User: What surface does the binder cover on this target, a ricin B lectin domain-containing protein from Strongyloidea? The binder is a 93-residue minibinder.

Target sequence, possibly a single domain: MQCKNFEWYLKNIYPEAPLPYDYKSLGAIANQGTRLCLDTMGKKDGPVGIQTCHGSGGNQAWSLTGRGEIRSDDLCLSSSSLDNLVRLERCNVASSNTKHLFKYDNENKQLIHVKTRYCVTASDGKEVVVRPCNFSPDQTWALEGYMP

Starting binder: SILVVIIFLISLRKLLEDLEESDDPEYARKMLLMLIKWYEYKAGNTEKFLKEAYEELEKNPNMSKEEVKKIIEEIIEKMEKKLKELEEEEKNQ

Co-folded model of the target and the binder:
């Protein structure tokens, strides 16, 4: 079976299918300051959290795509300057803006929100927000299986 | 599901092409580990041969291009058989 035949099939029959070959990482996203892991909290829409790392995937399995999305299945991390809260939204509601785009600075282990240029930060009370980048442990994240 | 298998096969064939062109077996080994983990997450289980391949890849961080290529090709062959079986099951339902 030819790869190009499969790609044509997906493009024309199932265009919504994500392709994992474009991922830069897959797995847990662990915070140095709290030693907790990014977690969907079972939500389809709304704030993300951090929880004890369990190593079992599920709500703590994240992908960083080549385009800069941080995904849990069809849900994407998003934020804005309005409240700086990091939230889950469906990836297919992404507009031409950059609310769903992040860059991982592997040297300093920071997740940088493209639109705000702020860093993903674990705060007191297990909230996840974007704040000005300060290189603190609360802004330091390890992405499991990261491939630059 | 049939879709998960198709996506996995597309990714494996692209990896094989890139390995042949770039001659970077360490990258290919890491990508293959990630693709197998992806399949496990999406399928909800894993095949015995995938578990065995994962363990072999993990314990051998200095694999040659030919060793990684052989593992990719074996996985592709077995997954193509699985796809054919799933397509026959759907046809008979």
């Amino acid at each position: 079976m030819q790869c190009k035949n499969f790609e044509w099939y997906l493009k024309n029959i199932y265009p919504e299918a994500p392709l994992p070959y474009d991922y830069k990482s897959l797995g847990a996203i662990a915070n140095q300051g709290t030693r907790l892991c990014l977690d969907t909290m079972g939500k389809k829409d709304g704030p993300v959290g951090i929880q004890t790392c369990h190593g079992s995937g599920g709500n703590q399995a994240w992908s960083l795509t080549g385009r800069g999305e941080i995904r849990s299945d069809d849900l994407c991390l998003s934020s804005s300057s309005l409240d700086n809260l990091v939230r889950l939204e469906r990836c297919n509601v992404a507009s031409s803006n950059t609310k769903h785009l992040f860059k991982y600075d592997n040297e300093n282990k920071q997740l940088i929100h493209v639109k705000t240029r702020y860093c993903v930060t674990a705060s007191d009370g297990k909230e996840v927000v974007v704040r000005p980048c300060n290189f603190s442990p609360d802004q330091t994240w390890a992405l499991e299986g990261y491939m630059p | 599901s049939i879709l998960v298998v198709i996506i996995f096969l597309i990714s494996l064939r692209k990896l094989l092409e890139d390995l042949e062109e770039s001659d970077d077996p360490e990258y290919a080994r890491k990508m293959l580990l990630m693709l197998i983990k992806w399949y496990e997450y999406k399928a909800g289980n894993t095949e015995k041969f995938l578990k065995e391949a994962y363990e072999e890849l993990e314990k051998n961080p200095n694999m040659s291009k030919e060793e990684v290529k052989k593992i990719i090709e074996e996985i592709i062959e077995k997954m193509e058989k699985k796809l054919k079986e799933l397509e026959e099951e759907e046809k008979n339902q």

Advisor: It covers a largely nonpolar surface. The binder's first helix lies along the target's Phe6, Pro20 and Tyr21, while its second runs across the target's Tyr23, Leu26 and Met147 and reaches the acidic Asp73 and Glu144. All structures and effects on binding here are computed predictions, not measurements.

User: If the binder's Arg13 to Tyr and Lys30 to Arg were the only differences from the start, would binding remain the same?

Advisor: No, it is predicted to increase. Tyr13 keeps arginine's contact with the target's Cys3 and adds Phe6. Arg30 still lies against the target's Met147 and gains a hydrogen bond to the Tyr146 backbone. The binder's Ser11 also bonds to the target's Tyr21 backbone. Either mutation could be responsible, and both carry forward in the best design so far.

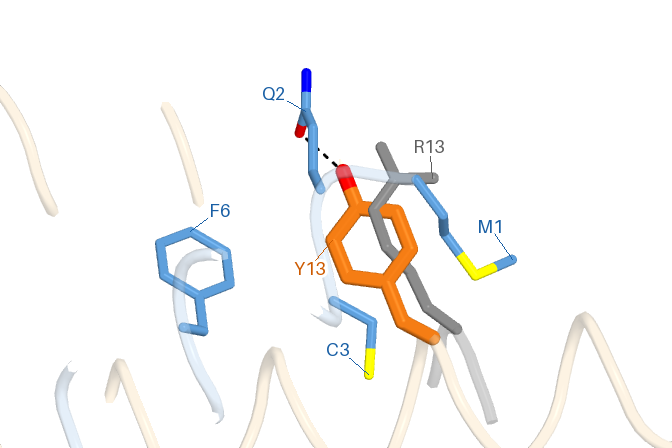
Arg13 to Tyr near the target's Cys3 and Phe6, with the old side chain gray, the new one orange and target residues blue. These views use one predicted model apiece and draw its polar contacts as dashes; the description keeps to bonds found in a majority of the models.

User: Do Arg30 to Lys and Lys42 to Glu disrupt association with the target?

Advisor: Yes, predicted association weakens. Lys30 loses the bond to the target's Tyr146 backbone. Lys42 forms a salt bridge with the target's Asp73, whereas Glu42 puts two negative charges together, a likely penalty. Neither mutation is kept.

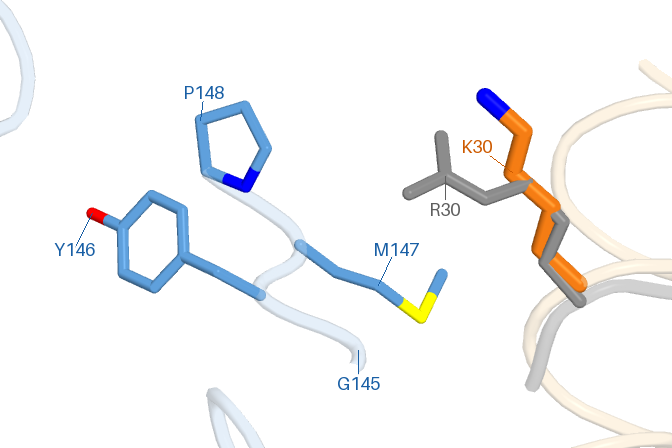
Arg30 to Lys beside the target's Tyr146 and Met147.

User: True or false: compared with the best design so far, Ile6 to Lys with Leu35 to Asp changes binding very little.

Advisor: False; predicted binding deteriorates sharply. The binder's Ile6 rests on the target's Phe6 and Tyr9, and Leu35 on the target's Pro20. Charges probably suit these nonpolar spots poorly, but the mutant cannot be placed reliably, so its contacts are unknown.

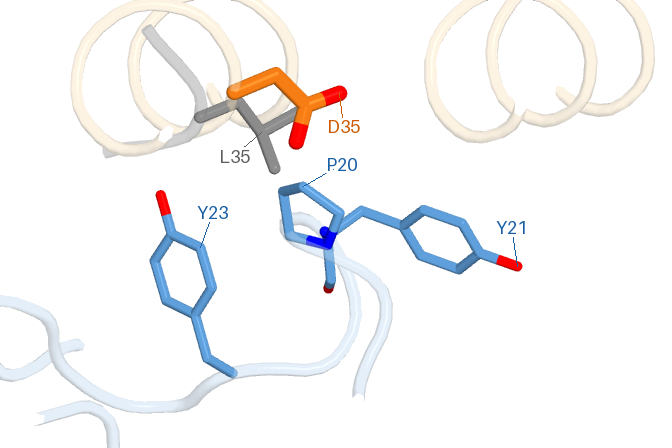
Leu35 to Asp near the target's Pro20, Tyr21 and Tyr23.

User: With only Leu3 to Lys and Ser11 to Asn, would binding stay the same?

Advisor: No, it is expected to fall a long way. Lys3 still meets the target's Tyr14, though it brings a charge there. Asn11 touches the target's Pro20 instead of bonding to the Tyr21 backbone, perhaps because its longer amide fits less well than serine's hydroxyl.

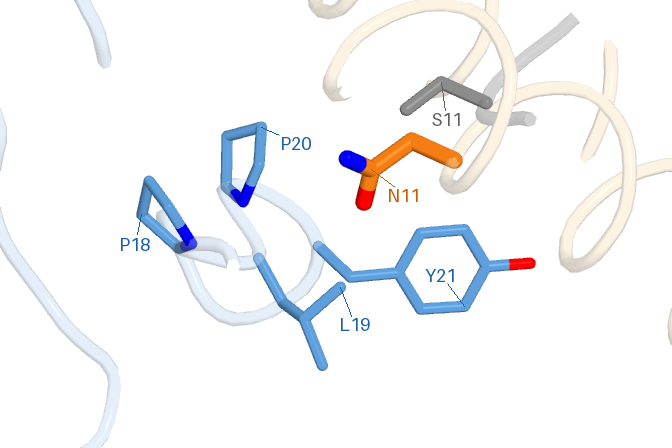
Ser11 to Asn beside the target's Pro20 and Tyr21.

User: Do Ile10 to Val and Met31 to Lys disrupt association?

Advisor: No, the predictions say it is promoted. The smaller Val10 retains the target's Phe6, Glu7, Leu10 and Leu19. Lys31 lies along the target's Tyr21 and Met147, as methionine does, while its amine adds hydrogen bonds to the Tyr21 and Tyr23 backbones. Those bonds plausibly explain the gain, though neither mutation is tested alone. This mutant becomes the best design so far.

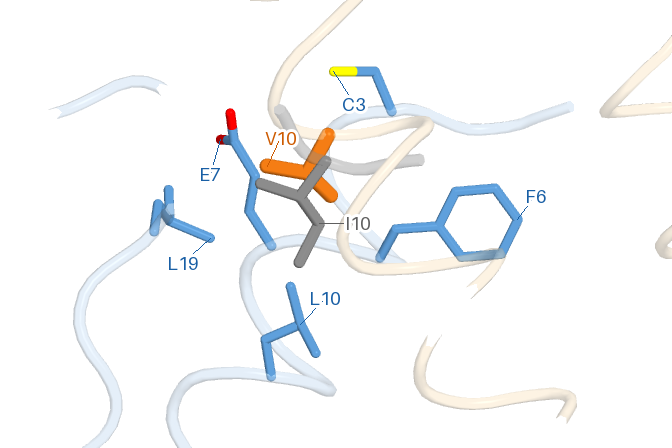
Ile10 to Val among the target's Phe6, Glu7, Leu10 and Leu19.

User: True or false: Tyr27 to Glu with Leu83 to Met makes little difference.

Advisor: False; modelled binding worsens. Met83, in the fourth helix, preserves leucine's contact with the target's Phe6. Glu27, however, gives up the ring's packing against the target's Met147, and the binder's Lys31 loses one backbone bond. Position 27 seems the likelier cause.

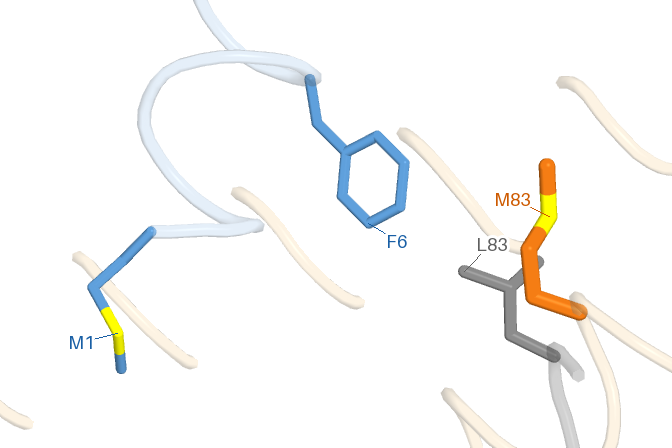
Leu83 to Met near the target's Met1 and Phe6.

User: Would binding hold steady with just Trp38 to Phe and Glu80 to Met?

Advisor: Yes, it is predicted to stay about the same. Phe38 covers the target's Pro20 and Tyr23 as tryptophan does, suggesting that a smaller ring suffices. Position 80 trades the target's Met1 for Phe6. With no clear gain, neither mutation carries forward.

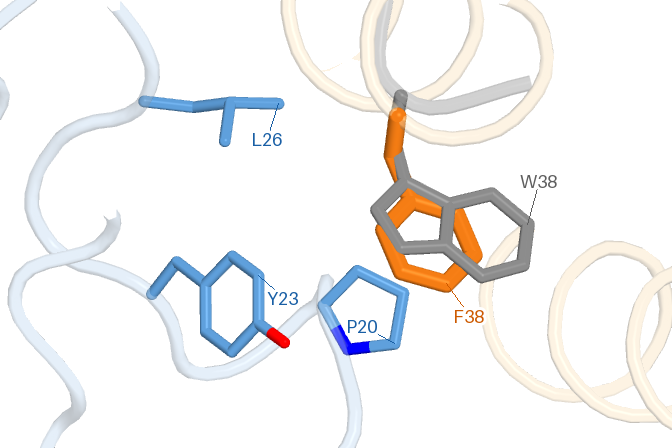
Trp38 to Phe beside the target's Pro20, Tyr23 and Leu26.

User: Is association disrupted by Tyr27 to Glu together with Met34 to Arg?

Advisor: Yes, severely, according to the prediction. Glu27 again leaves the target's Met147. Arg34 bonds to the backbones of the target's Tyr21, Met147 and Pro148, but abandons methionine's packing on Tyr23, Ser25 and Leu26. The new hydrogen bonds apparently cannot make up for the lost packing.

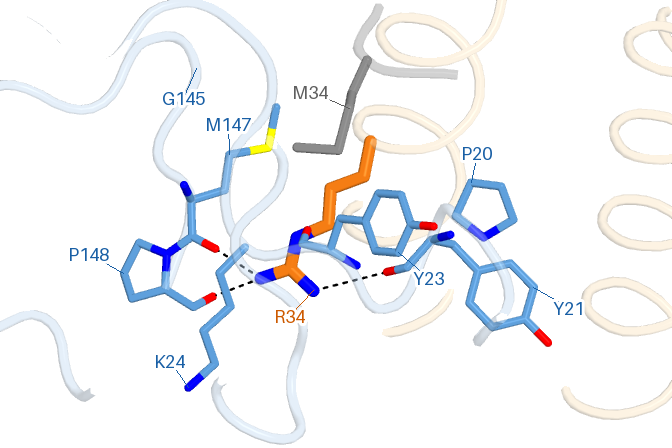
Met34 to Arg near the target's Tyr21, Tyr23, Met147 and Pro148.

User: True or false: Val10 to Arg with Glu80 to Tyr hardly changes binding.

Advisor: False; computed binding declines. Arg10 reaches the backbones of the target's Tyr14 and Pro15 but leaves Phe6 and Glu7, and the binder's Ile6 loses the target's Phe6 and Tyr9. Tyr80 shifts from the target's Met1 to Phe6. A long, charged residue at position 10 probably unsettles the first helix's packing.

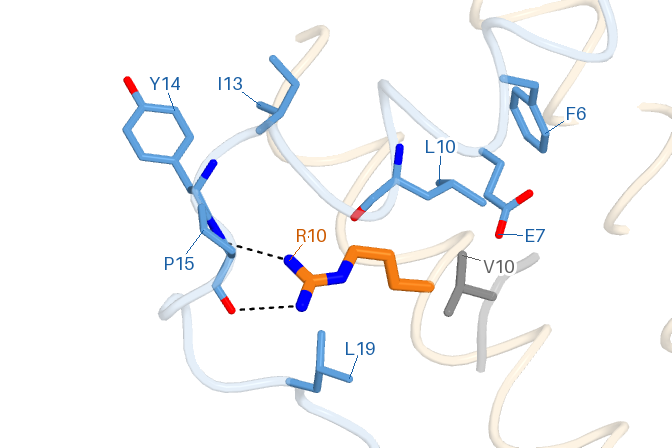
Val10 to Arg near the target's Phe6, Leu10, Tyr14 and Pro15.

User: If Lys14 to Phe and Glu80 to Ile were the only changes, would binding remain the same?

Advisor: Yes, roughly, in the prediction. Phe14 keeps contact with the target's Leu19 and Tyr21 while giving up the salt bridge to Glu7. Ile80 loses the target's Met1 and finds no lasting partner. Neither lost contact looks essential, and the best design so far stands.

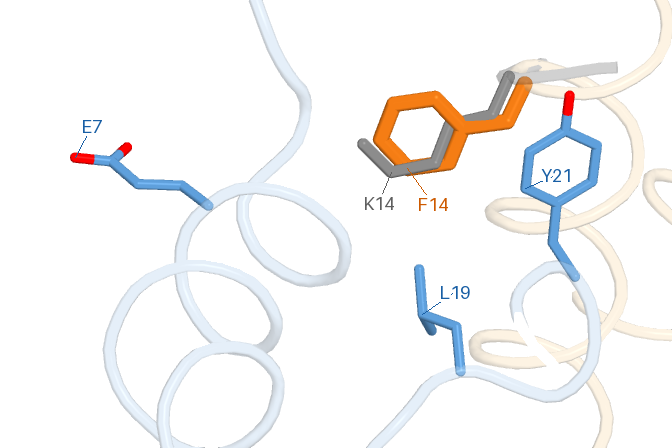
Lys14 to Phe beside the target's Glu7, Leu19 and Tyr21.

User: Do Tyr27 to Glu and Glu80 to Trp disrupt association?

Advisor: Yes, a large loss is predicted. Trp80 moves from the target's Met1 to Phe6, Glu27 lets go of the target's Met147, and the binder's Ser11 and Lys31 each lose a backbone bond. Every Glu27 mutant so far fares worse, which implicates it, although tryptophan's bulk may add to the damage.

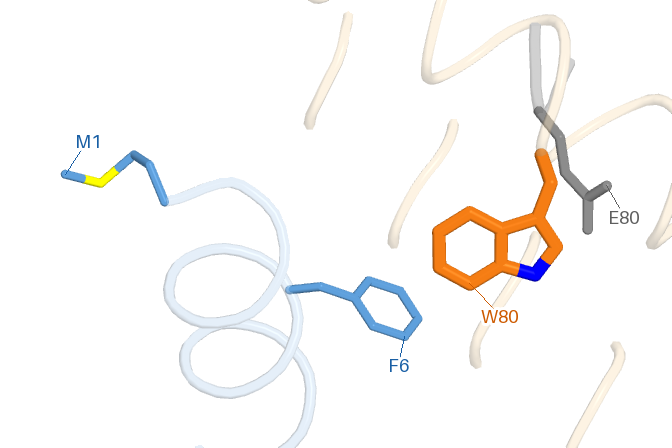
Glu80 to Trp near the target's Met1 and Phe6.

User: True or false: Leu3 to Trp with Arg30 to Ile leaves binding much as it is.

Advisor: False; binding is expected to weaken. Trp3 touches the target's Tyr9 in place of Tyr14. Ile30 keeps the target's Met147 but has no side-chain donor for the Tyr146 backbone. As with Lys30, losing that bond may matter.

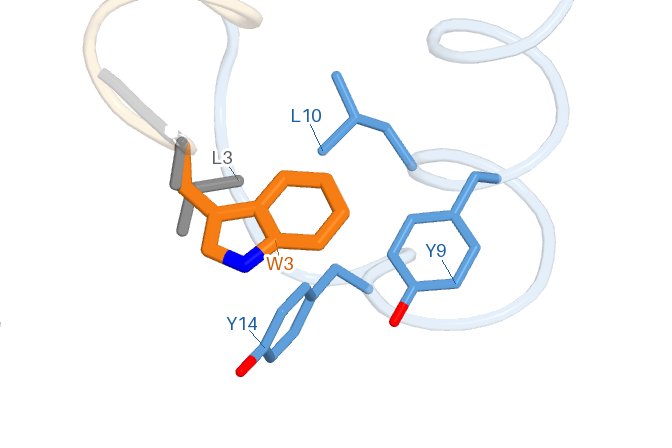
Leu3 to Trp among the target's Tyr9, Leu10 and Tyr14.

User: Would binding be unchanged with only Lys37 to Phe and Glu80 to Leu?

Advisor: No, it is predicted to decrease. Lys37 lies on the target's Leu26, bonds to its backbone and forms a salt bridge with Glu144; Phe37 manages only the packing. Leu80 swaps the target's Met1 for Phe6, as Met80 does in a neutral mutant, so the missing amine is the stronger suspect.

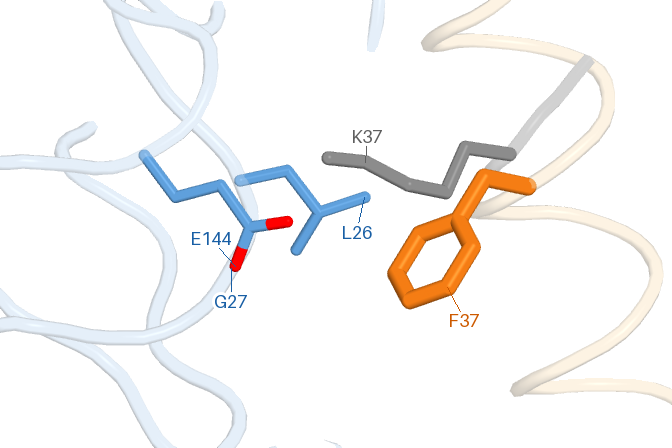
Lys37 to Phe beside the target's Leu26 and Glu144.

User: Does Arg30 to Tyr with Lys37 to Tyr disrupt association?

Advisor: Yes, modelled association is much weaker. The rings maintain contact with the target's Met147 and Leu26, respectively, but both backbone hydrogen bonds and the salt bridge to the target's Glu144 disappear. Tyrosine's hydroxyl apparently cannot stand in for these flexible, positively charged donors.

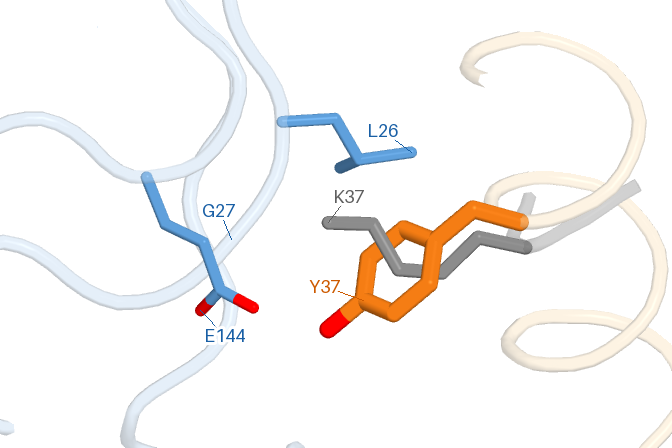
Lys37 to Tyr near the target's Leu26, Gly27 and Glu144.

User: True or false: Ser11 to Val with Leu35 to Ile has little effect.

Advisor: False; predicted binding drops. Val11 touches the target's Pro20 and Tyr21 but lacks the hydroxyl that bonds to the Tyr21 backbone. Ile35 loses the target's Pro20 and only grazes Tyr21, so even a leucine isomer may be the wrong shape here.

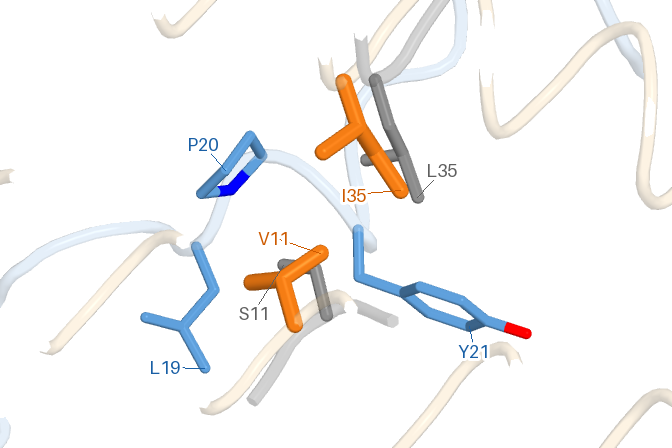
Ser11 to Val and Leu35 to Ile around the target's Leu19, Pro20 and Tyr21.

User: With just Leu15 to Lys and Lys84 to Val, would binding stay the same?

Advisor: No, it is expected to decrease. Lys15 still lies against the target's Tyr21, and position 84 has no lasting target contact either way. The contacts do not explain the decline, though leucine may suit that ring better than a charged side chain.

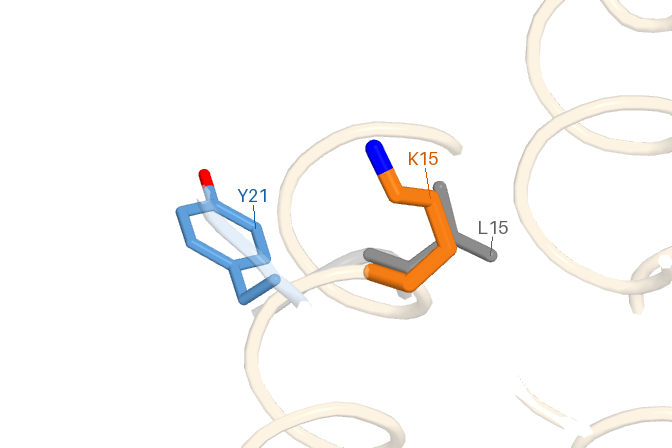
Leu15 to Lys beside the target's Tyr21.

User: Do Ile7 to Val and Lys14 to Leu disrupt association?

Advisor: No, it is predicted to be about unaffected. Val7 retains the target's Pro20 but loses Leu10. Leu14 retains the target's Tyr21 but loses Leu19 and the Glu7 salt bridge, which again seems dispensable. Neither mutation is kept.

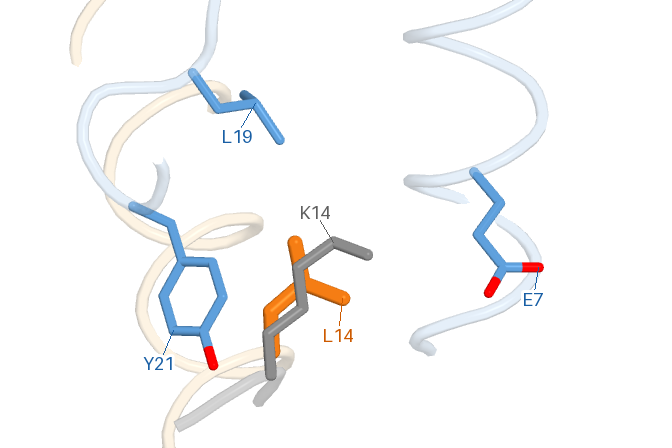
Lys14 to Leu near the target's Glu7, Leu19 and Tyr21.

User: Which design is best overall?

Advisor: The one combining Ile10 to Val, Arg13 to Tyr, Lys30 to Arg and Met31 to Lys. It is predicted to bind far better than the start, with a confidently modelled interface.

Final binder: SILVVIIFLVSLYKLLEDLEESDDPEYARRKLLMLIKWYEYKAGNTEKFLKEAYEELEKNPNMSKEEVKKIIEEIIEKMEKKLKELEEEEKNQ

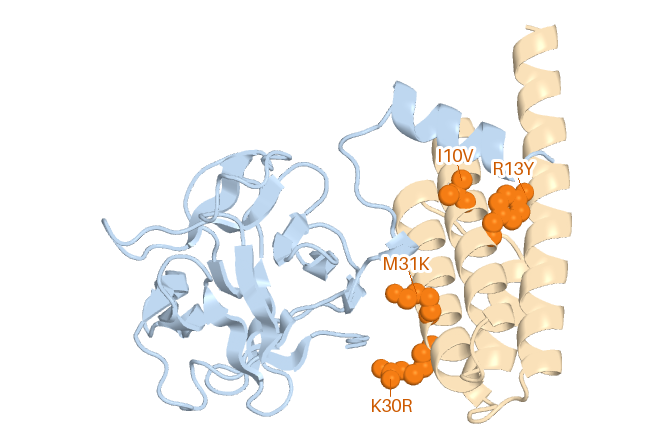
The final complex, with the target pale blue, the binder pale orange and side chains that differ from the start as orange spheres.

User: What does this target want from a binder?

Advisor: The predictions favor nonpolar packing combined with hydrogen bonds to the target's backbone, though paired mutations leave individual contributions uncertain.

On the binder's first helix, they favor compact hydrophobic residues at 3, 6, 10 and 15, and tyrosine at 13, against the target's Phe6, Leu10, Tyr14 and Tyr21. A small hydroxyl at 11 reaches the target's Tyr21 backbone.

On the second helix, they favor Tyr27 against the target's Met147, Met34 across Tyr23 and Leu26, and Leu35 and an aromatic residue at 38 over Pro20. The binder's Arg30, Lys31 and Lys37 supply long side chains that both pack and bond to the target's backbone, while Lys37 and Lys42 pair with the target's Glu144 and Asp73.

Binder positions 7 and 14 tolerate the nonpolar replacements tried, and 80 accepts methionine or isoleucine. The predictions argue against charges at the packing positions 3, 6, 10, 15, 27, 34 and 35, against an acid at 42, and against replacing the hydrogen-bond donors at 11, 30 and 37.